The problem in this talk is a mixed surface. Our target, a PTS EIIA type-4 domain-containing protein from a Gemmatimonadaceae bacterium, offers a greasy patch built around I31, L102 and F106. Charge surrounds it: acidic E7, E8, D29 and D103, basic K34 and R122, with H107 and H109 nearby. A binder has to cover the grease and still answer the charges. Structures and the direction of every binding change were computed, not confirmed by measurement, and whether any of these designs really binds is unknown.

Target: MSSSEAEEGIAGIVCGHGTFAEGLISAVDQITGKGSILLGISNREFAGDQLEARLREELKRTGATALFTDLPAGSATIAARRILRDTQGIVLVTGTNLGLLLDFVFHSHEGVADAARQAAERGRACITVSEAL

The binder is an antibody Fv, numbered sequentially along each chain.

Starting design, VH and VL: VH: QVQLVQSGAEVKKPGASVKVSCKASGYNIAISILNWVRQATGQGLEWMGGMLPVIGLTGYAQKFQGRVTMTTNTAISTAYMELSSLRSEDTAVYYCVREVKFKSKRGSSSGLDPWGQGTLVTVSS VL: QSVLTQPPSASGTPGQRVTISCSGSSSNIGKYAVSWYQQLPGTAPKLLIYSNSNRPSGVPDRFSGSKSGTSASLAIGGLQSEDEADYYCAAGDLPPPLKIVFGGGTRLTVL

Predicted starting complex, target first:
């Protein structure tokens, strides 16, 4: 059953280019079964202020408190930063990868700022380089 | 298919540590959640903790925090649970068990299958 | 003390239907799917029901599960002597990450 205006269970919104959000959520779901607590939005279908308006609508509808964008700049991140200027209790994570989201979905009931920082640390740790000897 | 085979029974004195191994076959241990569950004689099932090895994620029940460590060696498809500062009330059968994910509209659906055969750890002086 | 509450025992005669209840809270059953486990004497538990009501391959259709609010129920129809076992419900919970909570178990006796 949903409570208030929130779609039950959505903790974060993932937004990026192309099928970035869909692909990451699909992988989170395959590995953990928790992909349904994430909502994906592609920036492909929005121009100008339309993306910001859509993100604001979905934050209100779902009650989600975390925004995850693909890059530290670009239309999704610009929209997210505008939202942060006038919306309390929202956190933004940029440069999102799979390891980051895998960690987040197991900490989504903690304070959102702490969950986001921990998820970002995990995401950075998942990026490695190995070279042939 | 999928199997989990655990190390043999152990007898320990209070204050010692035990390390139980769990060898997996038939699936990729690195990308699956593995749990440890124990059961004292005549008692119910008790979750001790679990891990998702690919990202190094662990979760431990508060009761065992500070005494339990769960690790994997993915090269040999083996998980380990180490319990330190053993007491007589730690006498139990210890199970490893894979968490299977099932597709769900809510994404919060899993079952525990298969279970290892169990490892009896007896703590006595 | 188990986090999920089950009756400690249940009984029935062959052919009857028996139900086993499992009561939790909004943080576990109210939010996460319920699974059920059968444990025959001297053996490891076996997955019986997942995702509240689904049977894995090899589990007879006389076993069924349901969930309403913060409670779940396992029903065993057409009771047979081999159904004599301990039955446990389980659900996810938080915190910590990955947490699973179990019921205290129900000892089913087939009379």
């Amino acid at each position: 059953m949903s409570s208030s205006e929130a779609e039950e269970g959505i903790a974060g919104i993932v937004c990026g280019h192309g099928t970035f959000a869909e692909g990451l959520i699909s992988a989170v779901d395959q590995i953990t079964g928790k992909g349904s607590i994430l909502l994906g939005i592609s920036n492909r279908e929005f121009a100008g202020d339309q993306l910001e308006a859509r993100l604001r609508e979905e934050l209100k509808r779902t009650g989600a408190t975390a925004l995850f964008t693909d890059l530290p700049a670009g239309s999704a991140t610009i929209a997210a930063r505008r939202i942060l200027r006038d919306t309390q209790g929202i956190v933004l994570v940029t440069g999102t990868n799979l390891g980051l989201l895998l960690d987040f979905v197991f900490h989504s009931h903690e304070g959102v700022a702490d969950a986001a920082r921990q998820a970002a640390e995990r995401g950075r740790a998942c990026i490695t380089v190995s070279e042939a000897l | 298919q999928v199997q989990l085979v655990q190390s043999g029974a152990e007898v320990k004195k209070p204050g010692a540590s035990v390390k139980v191994s769990c060898k997996a076959s038939g699936y990729n241990i690195a990308i699956s959640i593995l749990n440890w569950v124990r059961q004292a004689t005549g008692q119910g099932l008790e979750w001790m903790g679990g891990m998702l090895p690919v990202i190094g994620l662990t979760g431990y029940a508060q009761k065992f925090q500070g005494r339990v460590t769960m690790t994997t060696n993915t090269a040999i498809s083996t998980a380990y649970m180490e319990l330190s500062s053993l007491r007589s009330e730690d006498t139990a059968v210890y199970y490893c068990v894979r968490e299977v994910k099932f597709k769900s509209k809510r994404g919060s659906s899993s079952g525990l299958d298969p279970w290892g055969q169990g490892t009896l750890v007896t703590v006595s002086s | 003390q188990s986090v999920l509450t089950q009756p400690p025992s249940a009984s029935g005669t062959p052919g009857q239907r028996v139900t086993i209840s499992c009561s939790g809270s909004s943080s576990n059953i109210g939010k996460y799917a319920v699974s059920w486990y059968q444990q025959l004497p001297g053996t490891a538990p076996k997955l019986l029901i997942y995702s509240n009501s689904n049977r894995p391959s090899g589990v007879p259709d006389r076993f069924s599960g349901s969930k309403s609010g913060t409670s779940a129920s396992l029903a065993i129809g057409g009771l047979q002597s081999e159904d004599e076992a301990d039955y446990y419900c389980a659900a996810g919970d938080l915190p910590p990450p990955l947490k699973i909570v179990f019921g205290g178990g129900t000892r089913l006796t087939v009379l």

In the starting model, VH L52 lay against target I31, I55 against L102, D103, R122 and C126, and L57 against F106. VH K101 covered I31 to G33. On the VL side, L94 met H109, while P97 and L98 met F106. Each round made its edits on the working design, the best one so far.

## Round 1: VH 57, 101, 107 and 108

Within the binding region of VH, L to F at position 57, K to R at 101, G to S at 107 and S to N at 108 were together predicted to disfavor binding strongly. The working design stayed as it was. Before the edits, L57 covered target F106, K101 lay along I31, T32 and G33, and G107 and S108 made backbone-to-backbone hydrogen bonds with K34 and G33. Afterwards the model could not place the new side chains reliably. One possible reason is size, since phenylalanine is bulkier than leucine, but four edits moved at once and none can be singled out.

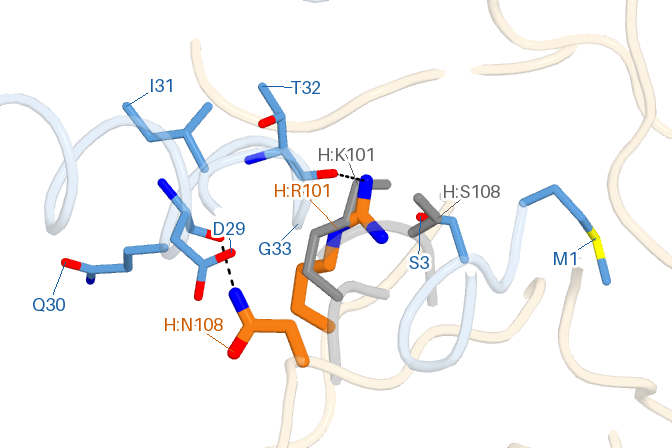
Close-up of K to R at 101 and S to N at 108 in VH, near target residues D29 to G33, with the old side chains gray, the new ones orange and the target's residues blue. Here and below, any dashes link polar atoms that lie close in one sampled model; some don't hold up in repeat predictions, and the text doesn't count them.

## Round 2: VH 57 and 106, VL 31 and 98

Incorporating L to F at position 57 and R to S at 106 in VH, with K to A at 31 and L to Y at 98 in VL, was predicted to reduce affinity by a large margin. The working design was kept. Two of these positions, VH L57 and VL L98, had both rested on target F106. VH R106 had only grazed S36, and VL K31 had no lasting contact. Again there was no trustworthy placement afterwards. Replacing two leucines with larger aromatic rings against the same phenylalanine may have crowded it, though the round cannot separate that from the other edits.

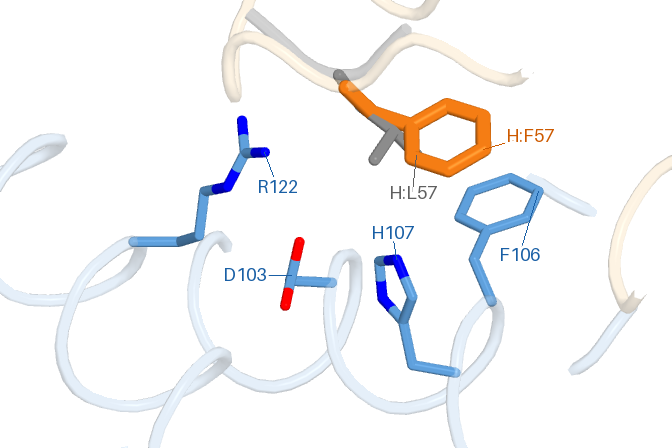
Close-up of L to F at 57 in VH, near target residues D103, F106, H107 and R122.

## Round 3: VH 33 and 57, VL 32 and 97

Binding with I to P at position 33 and L to Y at 57 in VH, plus Y to W at 32 and P to H at 97 in VL, was predicted to worsen greatly. Nothing was carried forward. VH I33 had brushed F106 and VL Y32 had brushed K34. The firmer contacts were VH L57 on F106 and VL P97 on F106 and H107. The model gave no dependable view of the replacements. Proline stiffens a backbone, so the edit at 33 may have disturbed its loop, but that is a guess among four changes.

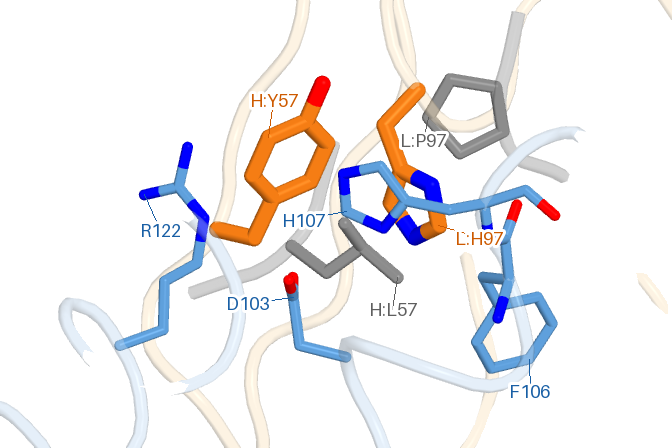
Close-up of P to H at 97 in VL and L to Y at 57 in VH, near target residues D103, F106, H107 and R122.

## Round 4: VH 108 and VL 92

Per the model, binding after S to T at position 108 in VH and G to E at 92 in VL, relative to the working design, moved upward. Both edits were carried forward. S108 had held target G33 through a backbone-to-backbone hydrogen bond. T108 instead hydrogen-bonded to D29 and rested on G33. In VL, G92 had touched nothing steadily, whereas E92 formed a salt bridge with K34. The binder also shifted, and VH K101 gained a hydrogen bond to the backbone of T32. An acid facing a lysine is a plausible source of the gain, but the two edits were not separated.

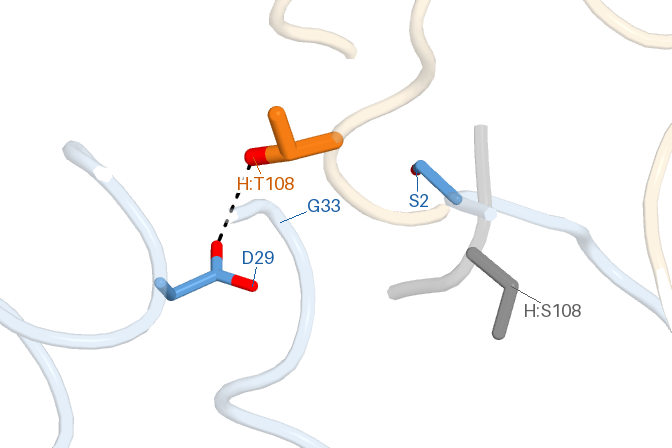
Close-up of S to T at 108 in VH, with the old binder laid onto the new pose, near target residues S2, D29 and G33.

## Round 5: VH 101

Within the binding region, K to Y at position 101 in VH was predicted to have a neutral influence, so the working design stayed. K101 had rested on target T32 and hydrogen-bonded to its backbone. Y101 kept that bond and spread over I31, T32 and G33. However, the pose shifted and T108 lost its packing on G33. The new contact may simply have offset the lost one. This was a lone edit, so the result belongs to it.

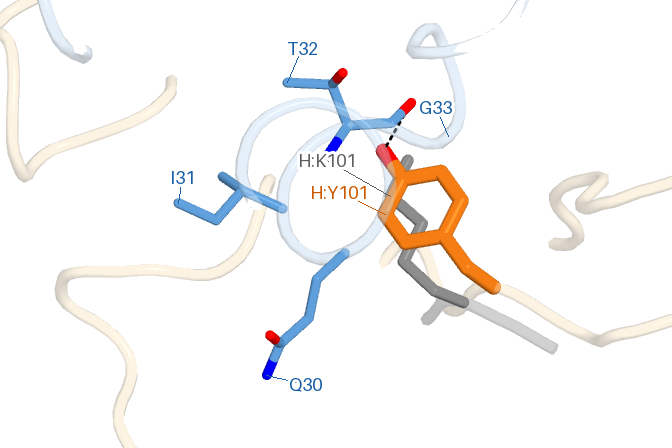
Close-up of K to Y at 101 in VH, near target residues Q30, I31, T32 and G33.

## Round 6: VH 107 and VL 94

Incorporating G to R at position 107 in VH and L to K at 94 in VL was predicted not to alter affinity appreciably, and the pair was not carried forward. G107 had no steady contact in the working design. R107 reached target E7 and formed a salt bridge. L94 had sat on H109. K94 stayed there and added a salt bridge with E8, but it also came near K34, another positive charge. That repulsion, along with the loss of VL P95's contact with H109, may have cancelled the new attractions.

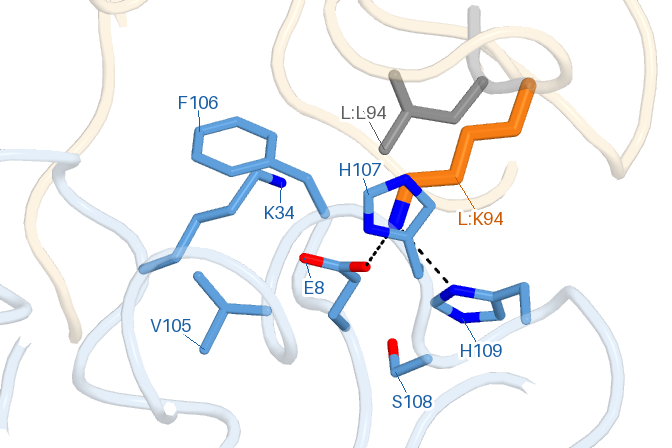
Close-up of L to K at 94 in VL, near target residues E8, K34, F106, H107 and H109.

## Round 7: VH 107, VL 51, 92 and 94

Binding with G to V at position 107 in VH, and S to A at 51, E to D at 92 and L to Y at 94 in VL, was predicted to hold about level. The working design did not change. V107 only grazed target S2, and position 51 touched nothing steadily before or after. D92 kept the salt bridge with K34, as expected of an acid for an acid. Y94 added contacts with K34 and F106 to the old one with H109, and a hydrogen bond to K34, while P95 again lost H109. More contacts did not mean a better prediction.

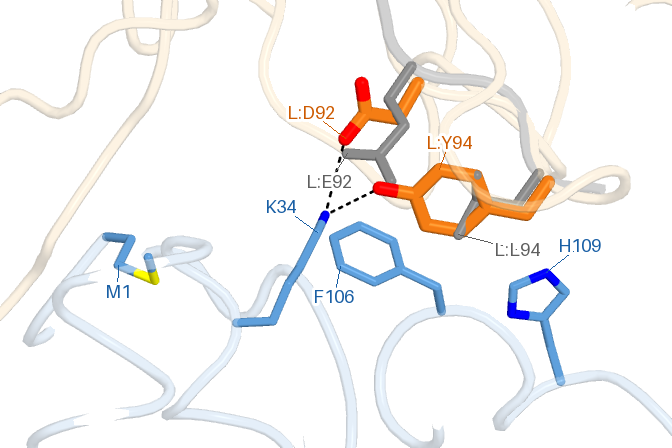
Close-up of L to Y at 94 and E to D at 92 in VL, near target residues M1, K34, F106 and H109.

## Round 8: VH 33, 55 and 56, VL 95

Per the model, binding after I to L at position 33, I to V at 55 and G to N at 56 in VH, with P to R at 95 in VL, moved sharply downward relative to the working design, which was retained. I55 had covered target L102, D103, R122 and C126. V55 kept L102 and R122 and picked up G99, but lost D103 and C126. G56 had given R122 a backbone hydrogen bond; N56 merely rested on it. L33 still touched the target only lightly, and R95 stayed on H109. Valine is smaller than isoleucine, which may explain the thinner cover, though not necessarily the whole drop.

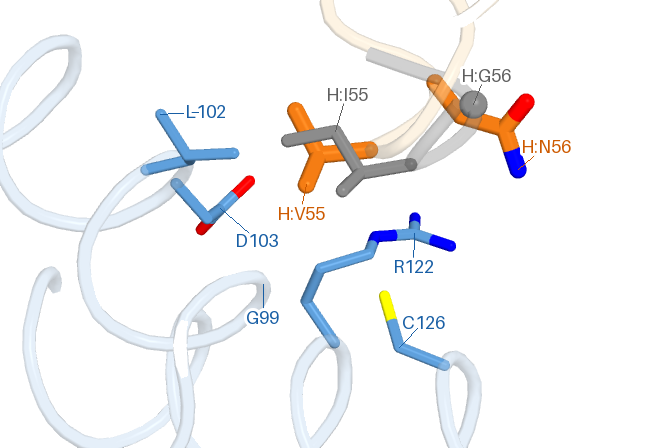
Close-up of I to V at 55 and G to N at 56 in VH, near target residues G99, L102, D103, R122 and C126.

## Round 9: VH 56 and VL 51

Within the binding region, G to S at position 56 in VH, paired with S to K at 51 in VL, was predicted to have a neutral influence on binding. Neither edit was kept. S56 preserved the backbone hydrogen bond to target R122, and position 51 still had no steady partner. Serine is small, so it probably left the loop's hold on R122 undisturbed.

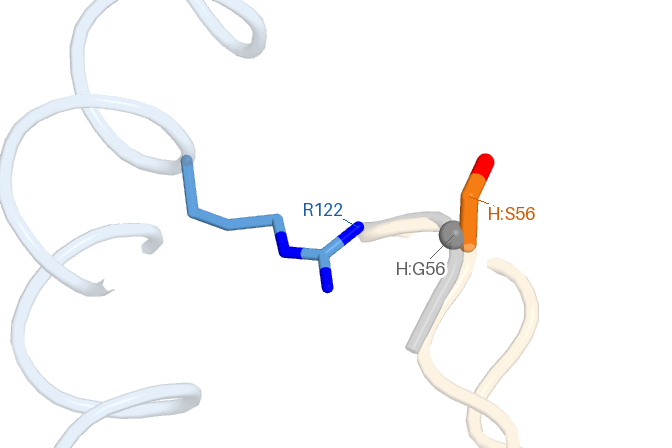
Close-up of G to S at 56 in VH, near target residue R122.

## Round 10: VL 32 and 98

Incorporating Y to R at position 32 and L to K at 98 in VL was predicted to reduce affinity, and the working design stood. R32 gained a hydrogen bond to target S36, where Y32 had only brushed K34. K98 still lay on F106 and added a backbone-to-backbone hydrogen bond there. Yet the pose moved: VH I55 lost D103, and VL L94 and P95 both lost H109, despite new VH contacts with T32, L102 and D103. A charged lysine is a less natural partner for a greasy ring than leucine, which may have contributed.

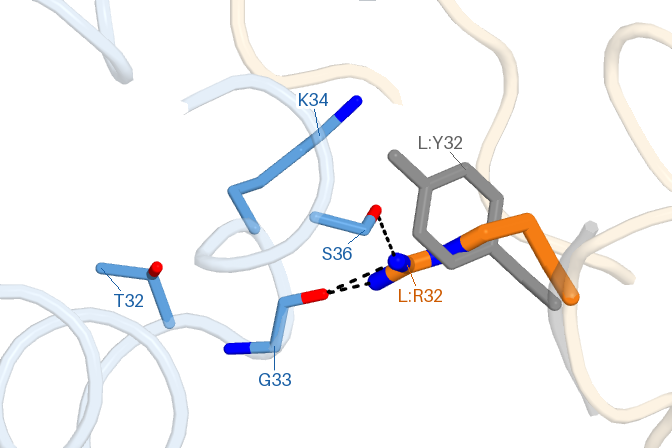
Close-up of Y to R at 32 in VL, with the old binder laid onto the new pose, near target residues T32, G33, K34 and S36.

## Round 11: VH 52 and VL 95

Binding with L to I at position 52 in VH and P to R at 95 in VL was predicted to worsen, so neither edit went forward. L52 had rested on target I31; I52 turned up against F106 instead. R95 lost the contact P95 had made with H109. The pose shifted, costing VH I55 its contact with D103, VL L94 its contact with H109 and VL P97 its contact with H107. VH L57 and T58 made new contacts, but not enough to compensate in the prediction. The branched shape of isoleucine may suit this spot less well.

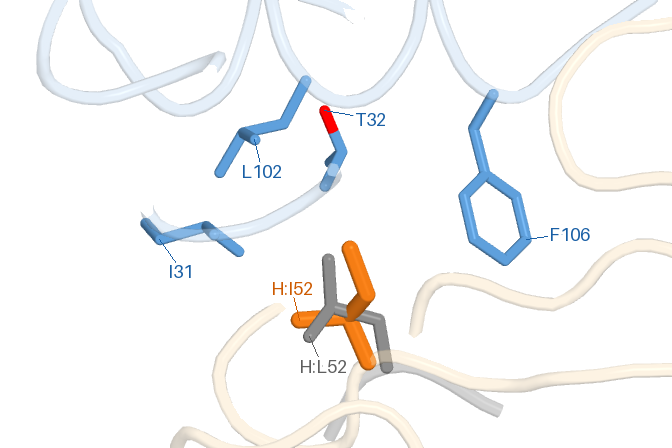
Close-up of L to I at 52 in VH, near target residues I31, T32, L102 and F106.

## Round 12: VH 56 and VL 52

Per the model, binding after G to S at position 56 in VH and N to E at 52 in VL moved neither up nor down to speak of, relative to the working design, which remained in place. S56 once more kept the backbone hydrogen bond to target R122. E52 just grazed S3, where N52 had no steady contact. So little changed at the interface that a level result is unsurprising.

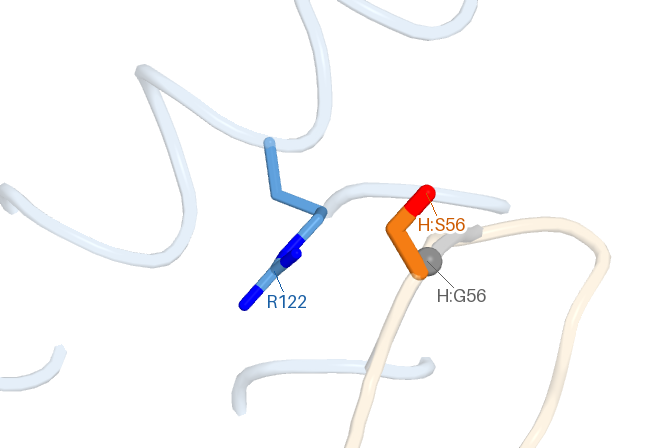
Close-up of G to S at 56 in VH, near target residue R122.

## Round 13: VH 57, VL 92, 94 and 97

Within the binding region, L to F at position 57 in VH, with E to K at 92, L to N at 94 and P to F at 97 in VL, was predicted to disfavor binding heavily. The working design was unchanged. The edits replaced L57 on target F106, E92 in its salt bridge with K34, L94 on H109 and P97 on H107. No reliable placement came back. Swapping an acid for a lysine opposite K34 turns attraction into repulsion, a likely contributor, but the four edits remain tangled.

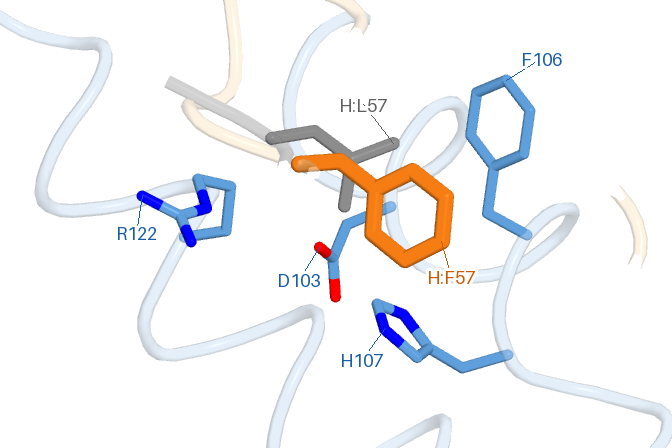
Close-up of L to F at 57 in VH, near target residues D103, F106, H107 and R122.

## Round 14: VH 28 and 107, VL 31 and 94

Incorporating N to T at position 28 and G to R at 107 in VH, with K to I at 31 and L to K at 94 in VL, was predicted to boost affinity. All four edits were carried forward. R107 again paired with target E7, and K94 with E8 while still resting on H109. I31 in VL packed against A6 and E7, where K31 had no steady contact. T28 touched nothing steadily, and VH I55 lost its packing on R122. The pair at 107 and 94 had come out level in round 6, so the gain seems to need the edits at 28 or 31. The greasy contact at VL 31 is the likelier source, but it was not isolated.

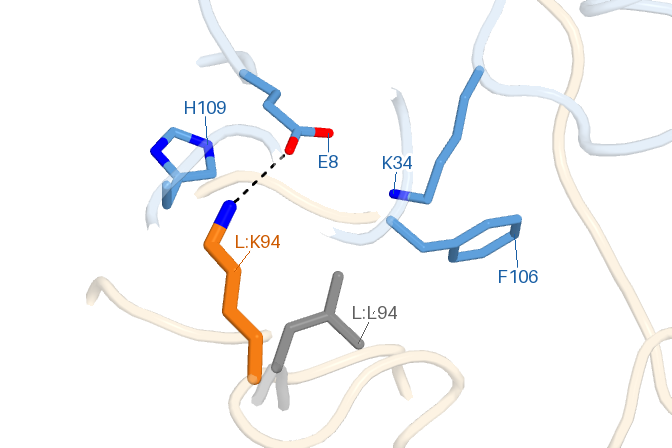
Close-up of L to K at 94 in VL, near target residues E8, K34, F106 and H109.

## Round 15: VH 31

Binding with I to T at position 31 in VH was predicted to improve, and the edit was carried forward. The change stands alone, so the credit is its own. The contacts do not explain it: both I31 and T31 of VH only skimmed target I31, and VH K101 lost its packing on that same residue.

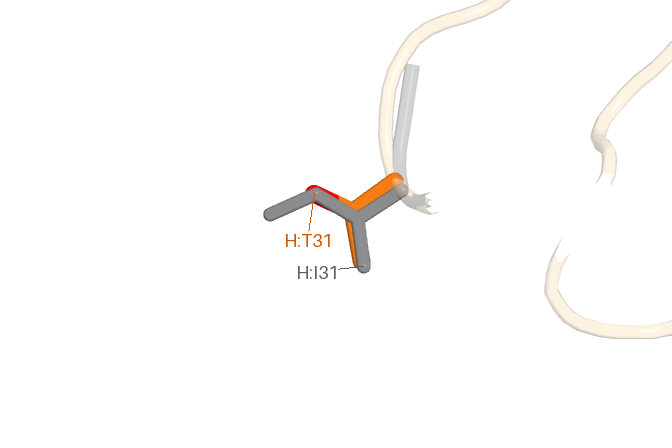
Close-up of I to T at 31 in VH, where no target residue is close enough to be drawn.

## Where the design ended

The overall best was the design from round 15, predicted to be far better than the start. It carries N28T, I31T, G107R and S108T in VH, and K31I, G92E and L94K in VL.

Final design, VH and VL: VH: QVQLVQSGAEVKKPGASVKVSCKASGYTIATSILNWVRQATGQGLEWMGGMLPVIGLTGYAQKFQGRVTMTTNTAISTAYMELSSLRSEDTAVYYCVREVKFKSKRRTSSGLDPWGQGTLVTVSS VL: QSVLTQPPSASGTPGQRVTISCSGSSSNIGIYAVSWYQQLPGTAPKLLIYSNSNRPSGVPDRFSGSKSGTSASLAIGGLQSEDEADYYCAAEDKPPPLKIVFGGGTRLTVL

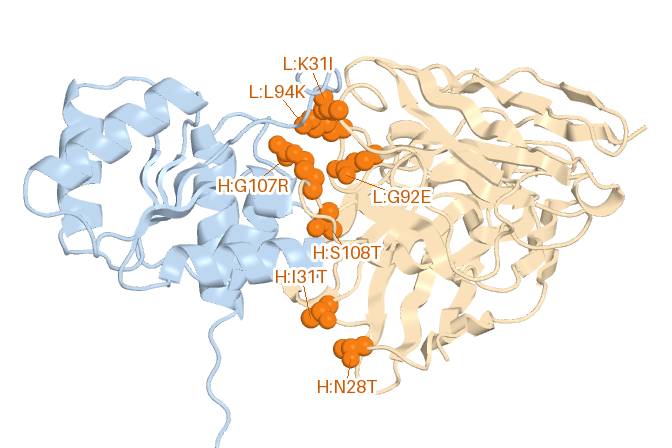
The whole final complex, with the target pale blue, the binder pale orange and the side chains that differ from the start shown as orange spheres.

## What this target wants

The predictions favor a greasy center with charges matched around it. In VH, keep leucine at 52 and 57 and isoleucine at 55, covering I31, F106 and L102. Phenylalanine or tyrosine at 57 appeared only in rounds that fell far, though never alone. At 56, glycine or serine kept the backbone bond to R122, while asparagine lost it. In VL, proline at 97 and leucine at 98 serve F106, and every replacement came in a losing round.

Around that center, the predictions favor acid at VL 92 facing K34, and base at VH 107 and VL 94 facing E7 and E8. Those two basic residues showed no gain until other edits joined them. Threonine at VH 108 suits D29 and G33, and isoleucine at VL 31 suits A6 and E7, both on evidence from combined edits. VH 101 tolerated tyrosine in place of lysine.

What to avoid is a positive charge opposite K34, and arginine at VL 95, which featured in two losing rounds. Threonine at VH 31 is favored on its own evidence, for reasons the contacts leave open.